Interviewer: The target is ribulose-phosphate 3-epimerase from the Parcubacteria group.

Target sequence: MQRIIPAILTADPAELREGLKTLKGHANWVHVDVMDGKFVPNTSVNLFELGEASQIFNIEIHLMVESPEKYFEDCKGIGAKRVIFHLEAAKNPAEVLQKMEECGFQKEIALNPPTPVSKLAPYVERLDAVMVMSVNPGFQQQEFISDVLSKVSEIRRLKQDILVGIDGGINEQTIKQAFGAGVDYACAGSAVMKTSDPVAALKHLQELISQ

Starting binder sequence: QDVFDRMFNAQRLIYKFAQALREGDVAAARAALEEFLAQYPESERERQRALFERFVRRYHGFSAERVGLR

Computed backbone of the complex, before any changes:
């Protein structure tokens, strides 16, 4: 299983294409942030800009949007493998999950830093993964919030074998403590994609956790 | 023609389609859609048309139904 997933956050379609082109042959999974300017105060490329990238990658879509269910047919259309919605964005998470189940992609809920794991409990058995946010969503290069790491064991107590991901502030200084807390994978954005050599940066992070 | 060339072409063609519709030029819109579909084998064209039309509707507010492209 790929344990470090490169994350792309951009409003520029050319930056998206160049980032994906750089990663071809070096990552099987990519994480693409989608922002609507409402749930978070920023926006991103629209899903159509991903085109046929799912022929190359397993794509997880991180929906930082109000009413995430309105994006699910678009996600299915571009061939998304996994879709992440924020618990805090859903008025009725059970209904959102039902719509996801009709689409056939893997189902993941993200929890913002202040949201307790107890809010997840009614839904966890229906999930393929849980994303622990280690920054407040919407912007790159925020500081890592280590207090969220206790959520990993709390999530494991709800569902022992669930995949647990982490997103936000992942870099050379934070990655070992994230994996030491027991996450299955980490999303790394600026620490990989905003470097002069994203492939080398990705390999370096992978080496740090393989020891 | 690789995946990244097709991604660039798709972006260009959805823009041309939307611009043609704003100008009332249904023939130019149809030509842009047909150029988009020509990138794909016949077995994929129905799926690709549906995707194109959904994104046009969602992001540009047009329906293929309203302009006679179906």
């Amino acid at each position: 299983m790929q344990r470090i997933i490169p994350a792309i956050l951009t409003a520029d379609p050319a930056e998206l294409r160049e980032g994906l082109k750089t990663l071809k042959g070096h990552a099987n999974w990519v994480h693409v942030d989608v922002m609507d300017g409402k749930f978070v105060p920023n926006t991103s490329v629209n899903l159509f800009e991903l085109g046929e990238a799912s022929q190359i990658f397993n794509i997880e879509i991180h929906l930082m949007v109000e009413s995430p269910e309105k994006y699910f047919e678009d996600c299915k259309g571009i061939g998304a493998k996994r879709v992440i919605f924020h618990l805090e964005a859903a008025k009725n998470p059970a209904e959102v999950l039902q719509k996801m189940e009709e689409c056939g992609f893997q189902k993941e809920i993200a929890l913002n830093p202040p949201t307790p794991v107890s809010k997840l409990a009614p839904y966890v058995e229906r999930l393929d993964a849980v994303m622990v946010m280690s920054v407040n969503p919407g912007f790159q290069q925020q500081e890592f919030i280590s207090d969220v790491l206790s959520k990993v064991s709390e999530i494991r107590r709800l569902k022992q074998d669930i995949l647990v991901g982490i997103d936000g502030g992942i870099n050379e200084q934070t990655i070992k403590q994230a994996f030491g807390a027991g996450v299955d994978y980490a999303c790394a954005g600026s620490a990989v994609m905003k470097t002069s050599d994203p492939v080398a940066a990705l390999k370096h992070l992978q080496e740090l956790i393989s020891q | 023609q690789d995946v990244f060339d097709r991604m660039f072409n798709a972006q260009r063609l959805i823009y041309k389609f939307a611009q043609a519709l704003r100008e009332g030029d249904v023939a130019a819109a149809r030509a842009a859609l047909e150029e988009f579909l020509a990138q794909y084998p016949e077995s994929e064209r129905e799926r690709q048309r549906a995707l194109f039309e959904r994104f046009v509707r969602r992001y540009h507010g047009f329906s293929a139904e309203r302009v006679g492209l179906r």

Designer: Every structure and outcome here is a computed prediction, untested by experiment.

Interviewer: The first trial is R58W, in binder helix 3. R58 forms a salt bridge with the target's D74, hydrogen-bonds to its K70 backbone and touches its Y71. Which is predicted to bind more tightly, the variant or the start?

Designer: The start, by far. The variant has no reliable placement on the target, plausibly because tryptophan cannot supply the charge that pairs with D74.

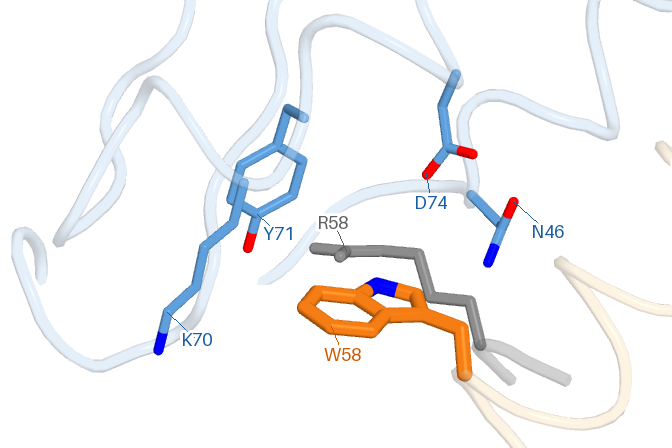
R58W beside target N46, K70, Y71 and D74, with the old side chain gray, the new one orange and target residues blue. In every panel, a dashed line is a polar contact in that particular model; the text counts only contacts that most of the models share.

Interviewer: In helix 1, F4 lies against target L20, K21, K24 and I56. Assume F4D is introduced. Is binding predicted to drop?

Designer: Yes, sharply, and the binder's placement is again uncertain. A short, charged aspartate is probably a poor cover for these largely hydrocarbon side chains.

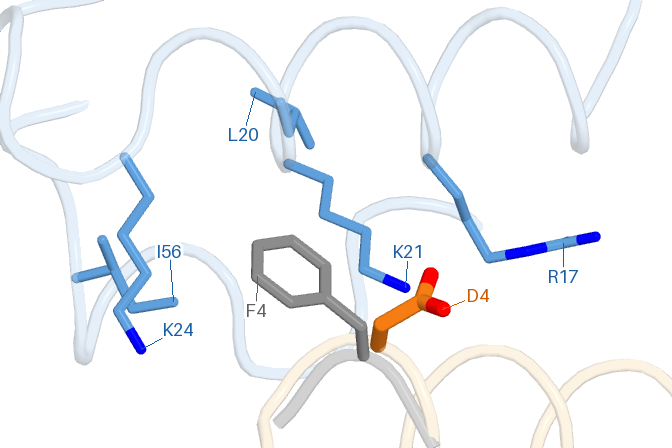
F4D overlaid on the earlier design's pose, with target R17, L20, K21, K24 and I56.

Interviewer: F8, also in helix 1, touches target R17. Does F8E hurt predicted binding?

Designer: No, it helps, and this becomes the running best. E8 still rests against R17. Opposite charges may suit each other here, although no salt bridge appears.

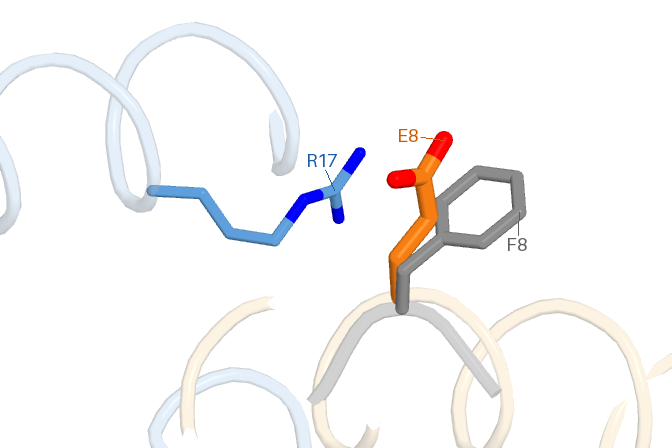
F8E beside target R17.

Interviewer: Its neighbor M7 contacts target R17, L50 and A53. How does M7L look for binding?

Designer: Very poor; predicted binding falls steeply. Leucine keeps R17 and L50 but trades A53 for target G51, and binder Y40 loses its hydrogen bond to target E52. A branched side chain may fit less well than flexible methionine.

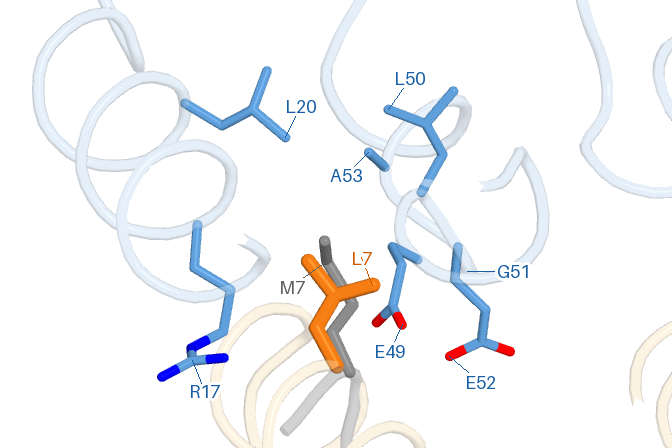
M7L among target R17, L50, G51, E52 and A53.

Interviewer: Binder Q1 has no steady target contact, while A10 in helix 1 touches target F48. Is Q1M+A10R predicted to strengthen or weaken binding?

Designer: To weaken it. R10 keeps F48, reaches target G51 and forms a salt bridge with target E52, but binder M7 loses target A53. Arginine may crowd the site, though neither replacement is tested alone.

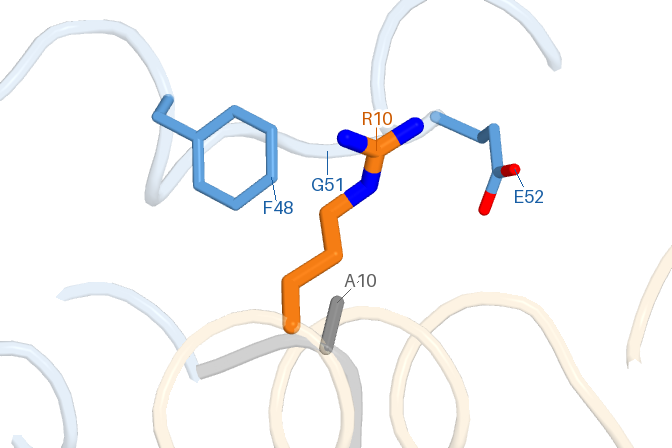
A10R beside target F48, G51 and E52.

Interviewer: Y15 in helix 1 hydrogen-bonds to target E49. Compare Y15W with the running best: which is expected to bind more tightly?

Designer: Neither; they look equivalent, so Y15 stays. Tryptophan makes no lasting contact, suggesting that the hydrogen bond adds little.

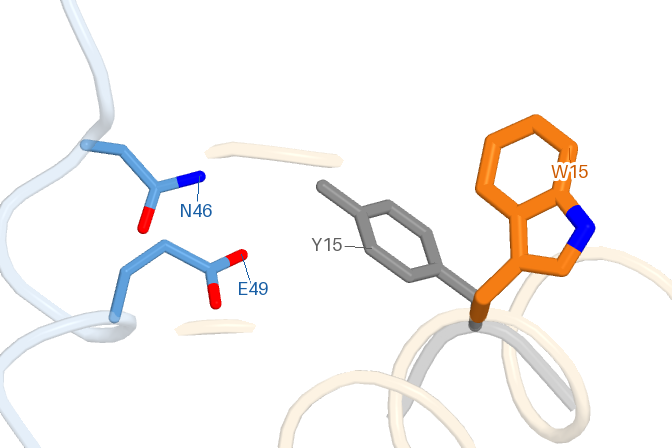
Y15W near target N46 and E49.

Interviewer: One helical turn back, Q11 touches target P13 and E49 and hydrogen-bonds to target R17. With Q11F, is binding predicted to drop?

Designer: Yes. Only the E49 contact remains. A ring with no hydrogen-bonding group seems ill suited to these charged neighbors.

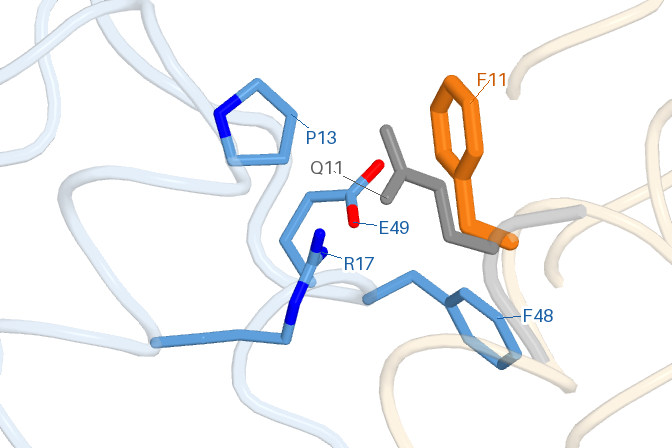
Q11F among target P13, R17, F48 and E49.

Interviewer: V3, early in helix 1, sits against target E52, Q55 and I56. Does V3N hurt modelled binding?

Designer: Yes, badly, even though asparagine keeps I56 and hydrogen-bonds to E52 and Q55. Binder M7 shifts from target L50 and A53 to L20, E49 and E52, and binder Q11 loses its bond to target R17. The new polar contacts apparently cannot make up for disturbed nonpolar packing.

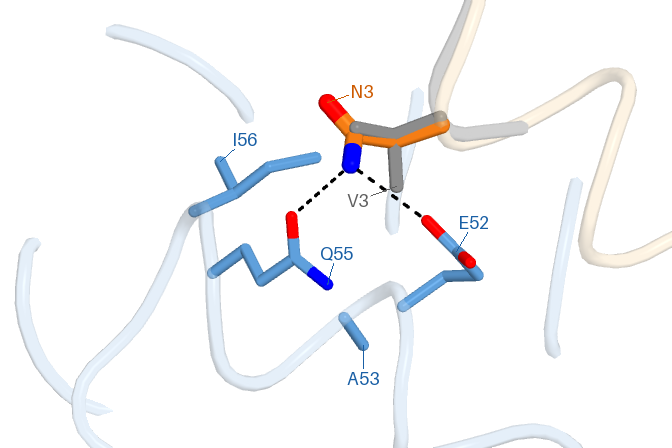
V3N beside target E52, A53, Q55 and I56.

Interviewer: In helix 3, F55 nestles among target L47, F48, D74 and I78. How does F55Y look?

Designer: Unremarkable, with predicted binding about level, so F55 stays. Tyrosine keeps F48 and loses the others, but hydrogen-bonds to target N46 and E49. Other helix 3 residues gain contacts while helix 1 loses some, so the changes may cancel.

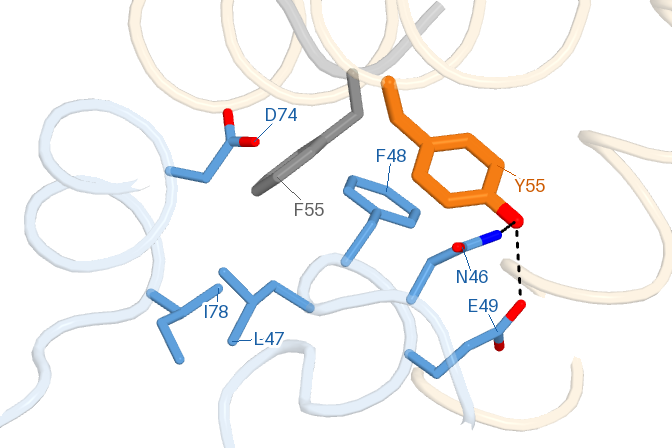
F55Y among target N46, L47, F48, E49, D74 and I78.

Interviewer: Back to binder Q11, with its contacts to target P13, R17 and E49. Is Q11S predicted to strengthen or weaken binding?

Designer: To strengthen it, and S11 joins E8 in the running best. Serine gives up P13 and R17 and hydrogen-bonds to E49. A small polar group seems to fit better than either glutamine or phenylalanine.

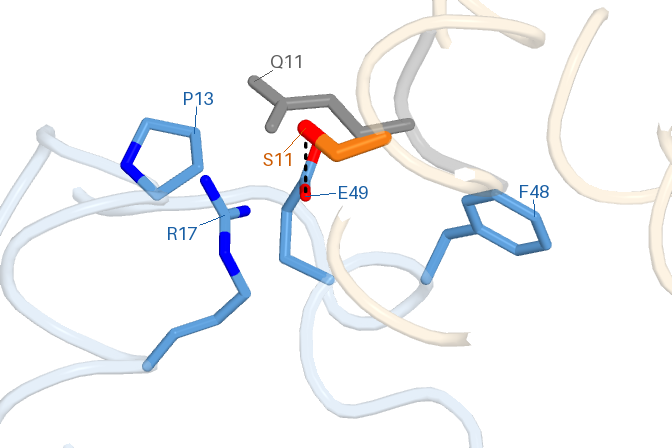
Q11S among target P13, R17, F48 and E49.

Interviewer: In helix 1, V3 touches target E52, Q55 and I56, and I14 touches target F48. Which is predicted to bind more tightly, V3M+I14Y or the running best?

Designer: The variant, so both replacements carry forward. M3 lies along target E52, A53 and I56, while Y14 keeps F48 and hydrogen-bonds to target N46. Binder F52 now reaches F48, and binder Y59 bonds to target D74. Longer nonpolar reach and a new hydroxyl could both help, but their effects can't be separated.

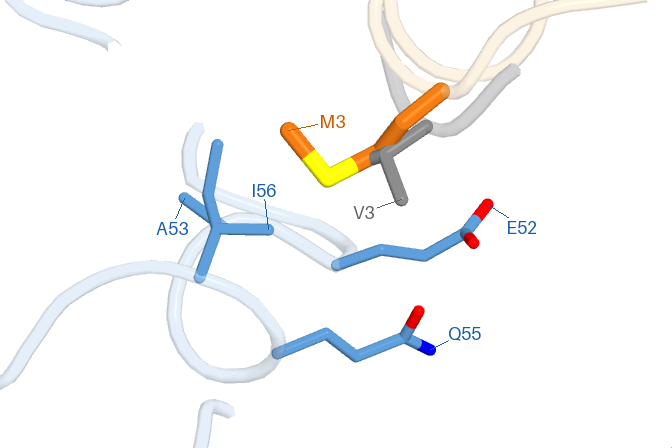
V3M beside target E52, A53, Q55 and I56.

Interviewer: Binder F4 now touches target L20, K21 and I56, while binder R58 holds target K70 and D74. Assume F4W+R58W is introduced. Is binding predicted to drop?

Designer: Yes, greatly. W4 keeps those contacts and adds target K24, but W58 touches only target Y71, and binder Y59 loses its bond to D74. The missing salt bridge is a likely cause, given R58W alone, though W4 may contribute.

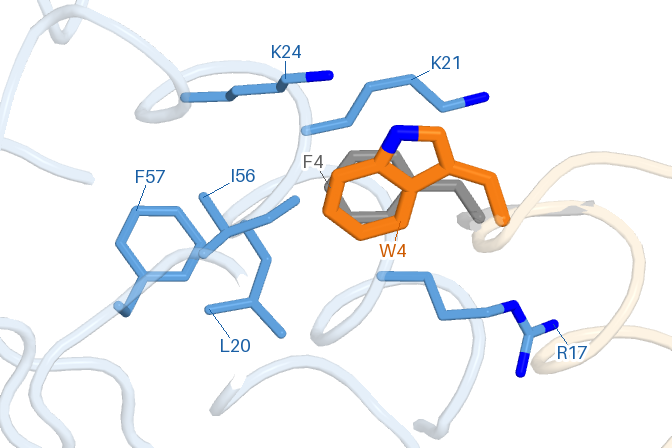
F4W among target L20, K21, K24 and I56.

Interviewer: With F4 still covering target L20, K21 and I56, does F4D hurt predicted binding in this running best?

Designer: Yes, severely, as before. Aspartate only grazes K21, and binder M3 slips from target A53 to Q55. This patch appears to need a large nonpolar partner.

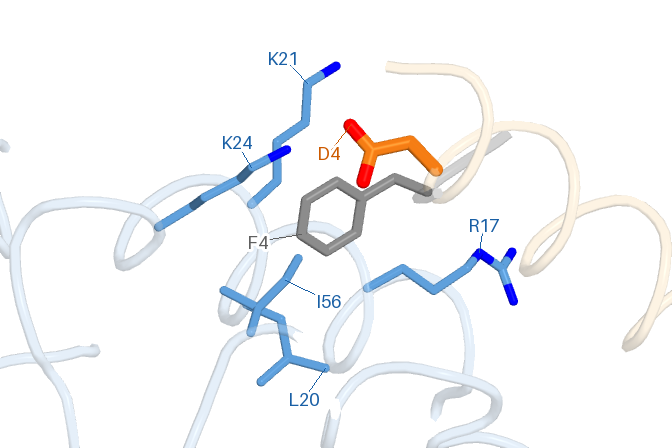
F4D among target R17, L20, K21, K24 and I56.

Interviewer: How does F4M+L51F look? F4 covers that same patch, and L51 in helix 3 meets target F48 and G77.

Designer: Poor; computed binding deteriorates. M4 retains only L20. F51 adds target G51 and I78, but binder F55 loses I78 and binder M7 loses target R17. Thinner coverage at position 4 or crowding at 51 could be responsible.

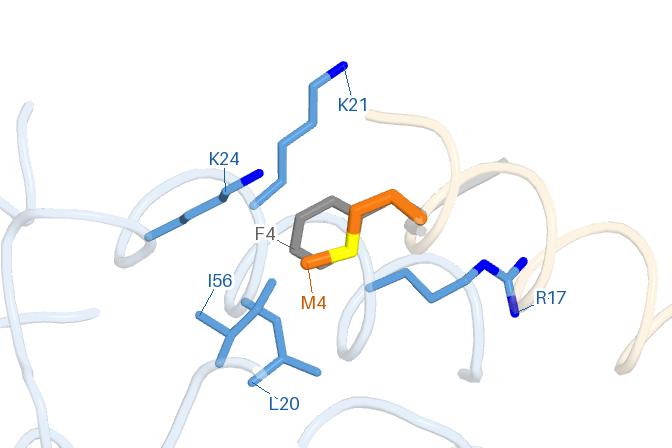
F4M among target R17, L20, K21, K24 and I56.

Interviewer: Binder A10 touches target F48, and binder R58 engages target K70 and D74. Is A10I+R58K predicted to strengthen or weaken binding?

Designer: To weaken it a great deal. Yet lysine keeps the salt bridge and backbone hydrogen bond, and I10 keeps F48 while adding target E52. Binder M7 moves from target L50 to E52, perhaps from crowding, but the contacts don't explain so large a loss.

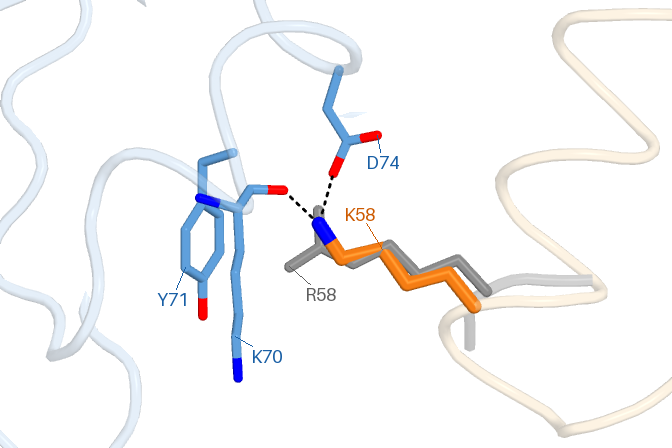
R58K beside target K70, Y71 and D74.

Interviewer: In helix 1, R6 forms a salt bridge with target E52, and S11 hydrogen-bonds to target E49. Between R6N+S11R and the running best, which is expected to bind more tightly?

Designer: The running best, by a wide margin. The variant cannot be placed with confidence. Losing the charge at 6, adding bulk at 11, or both may be the cause.

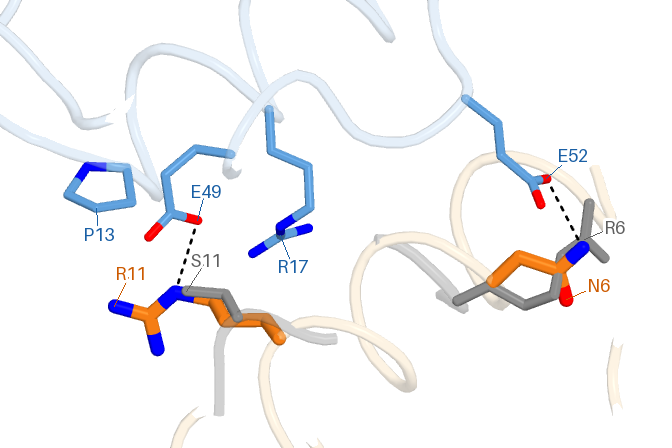
R6N+S11R with target P13, R17, E49 and E52.

Interviewer: Which design is best overall?

Designer: The one carrying V3M+F8E+Q11S+I14Y. It is predicted to bind far better than the start, with a confidently modelled interface.

Final sequence: QDMFDRMENASRLYYKFAQALREGDVAAARAALEEFLAQYPESERERQRALFERFVRRYHGFSAERVGLR

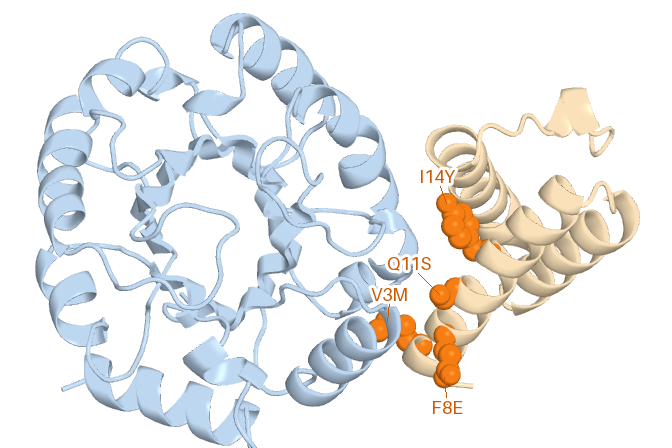
The final complex, target pale blue and binder pale orange, with side chains that differ from the start as orange spheres.

Interviewer: What does this target want from a binder?

Designer: The predictions favor nonpolar contacts from helices 1 and 3, bordered by charge pairs. Binder F4 covers target L20 and I56, flexible M7 meets target L50, and position 3 does better nonpolar. Binder A10, Y14, F36, L51, F52 and F55 surround target F48, with tyrosine tolerated at 55.

For polar contacts, they favor arginines at binder 6 and 58, facing target E52 and D74 respectively, glutamate at 8 beside target R17, and a small hydrogen-bond donor at 11 for target E49.

They disfavor asparagine at 3, aspartate at 4, leucine at 7, phenylalanine at 11 and tryptophan at 58. Larger residues at 10 also look risky, though they appear only in paired replacements. An added hydrogen bond or salt bridge seems a poor trade when the packing around it suffers.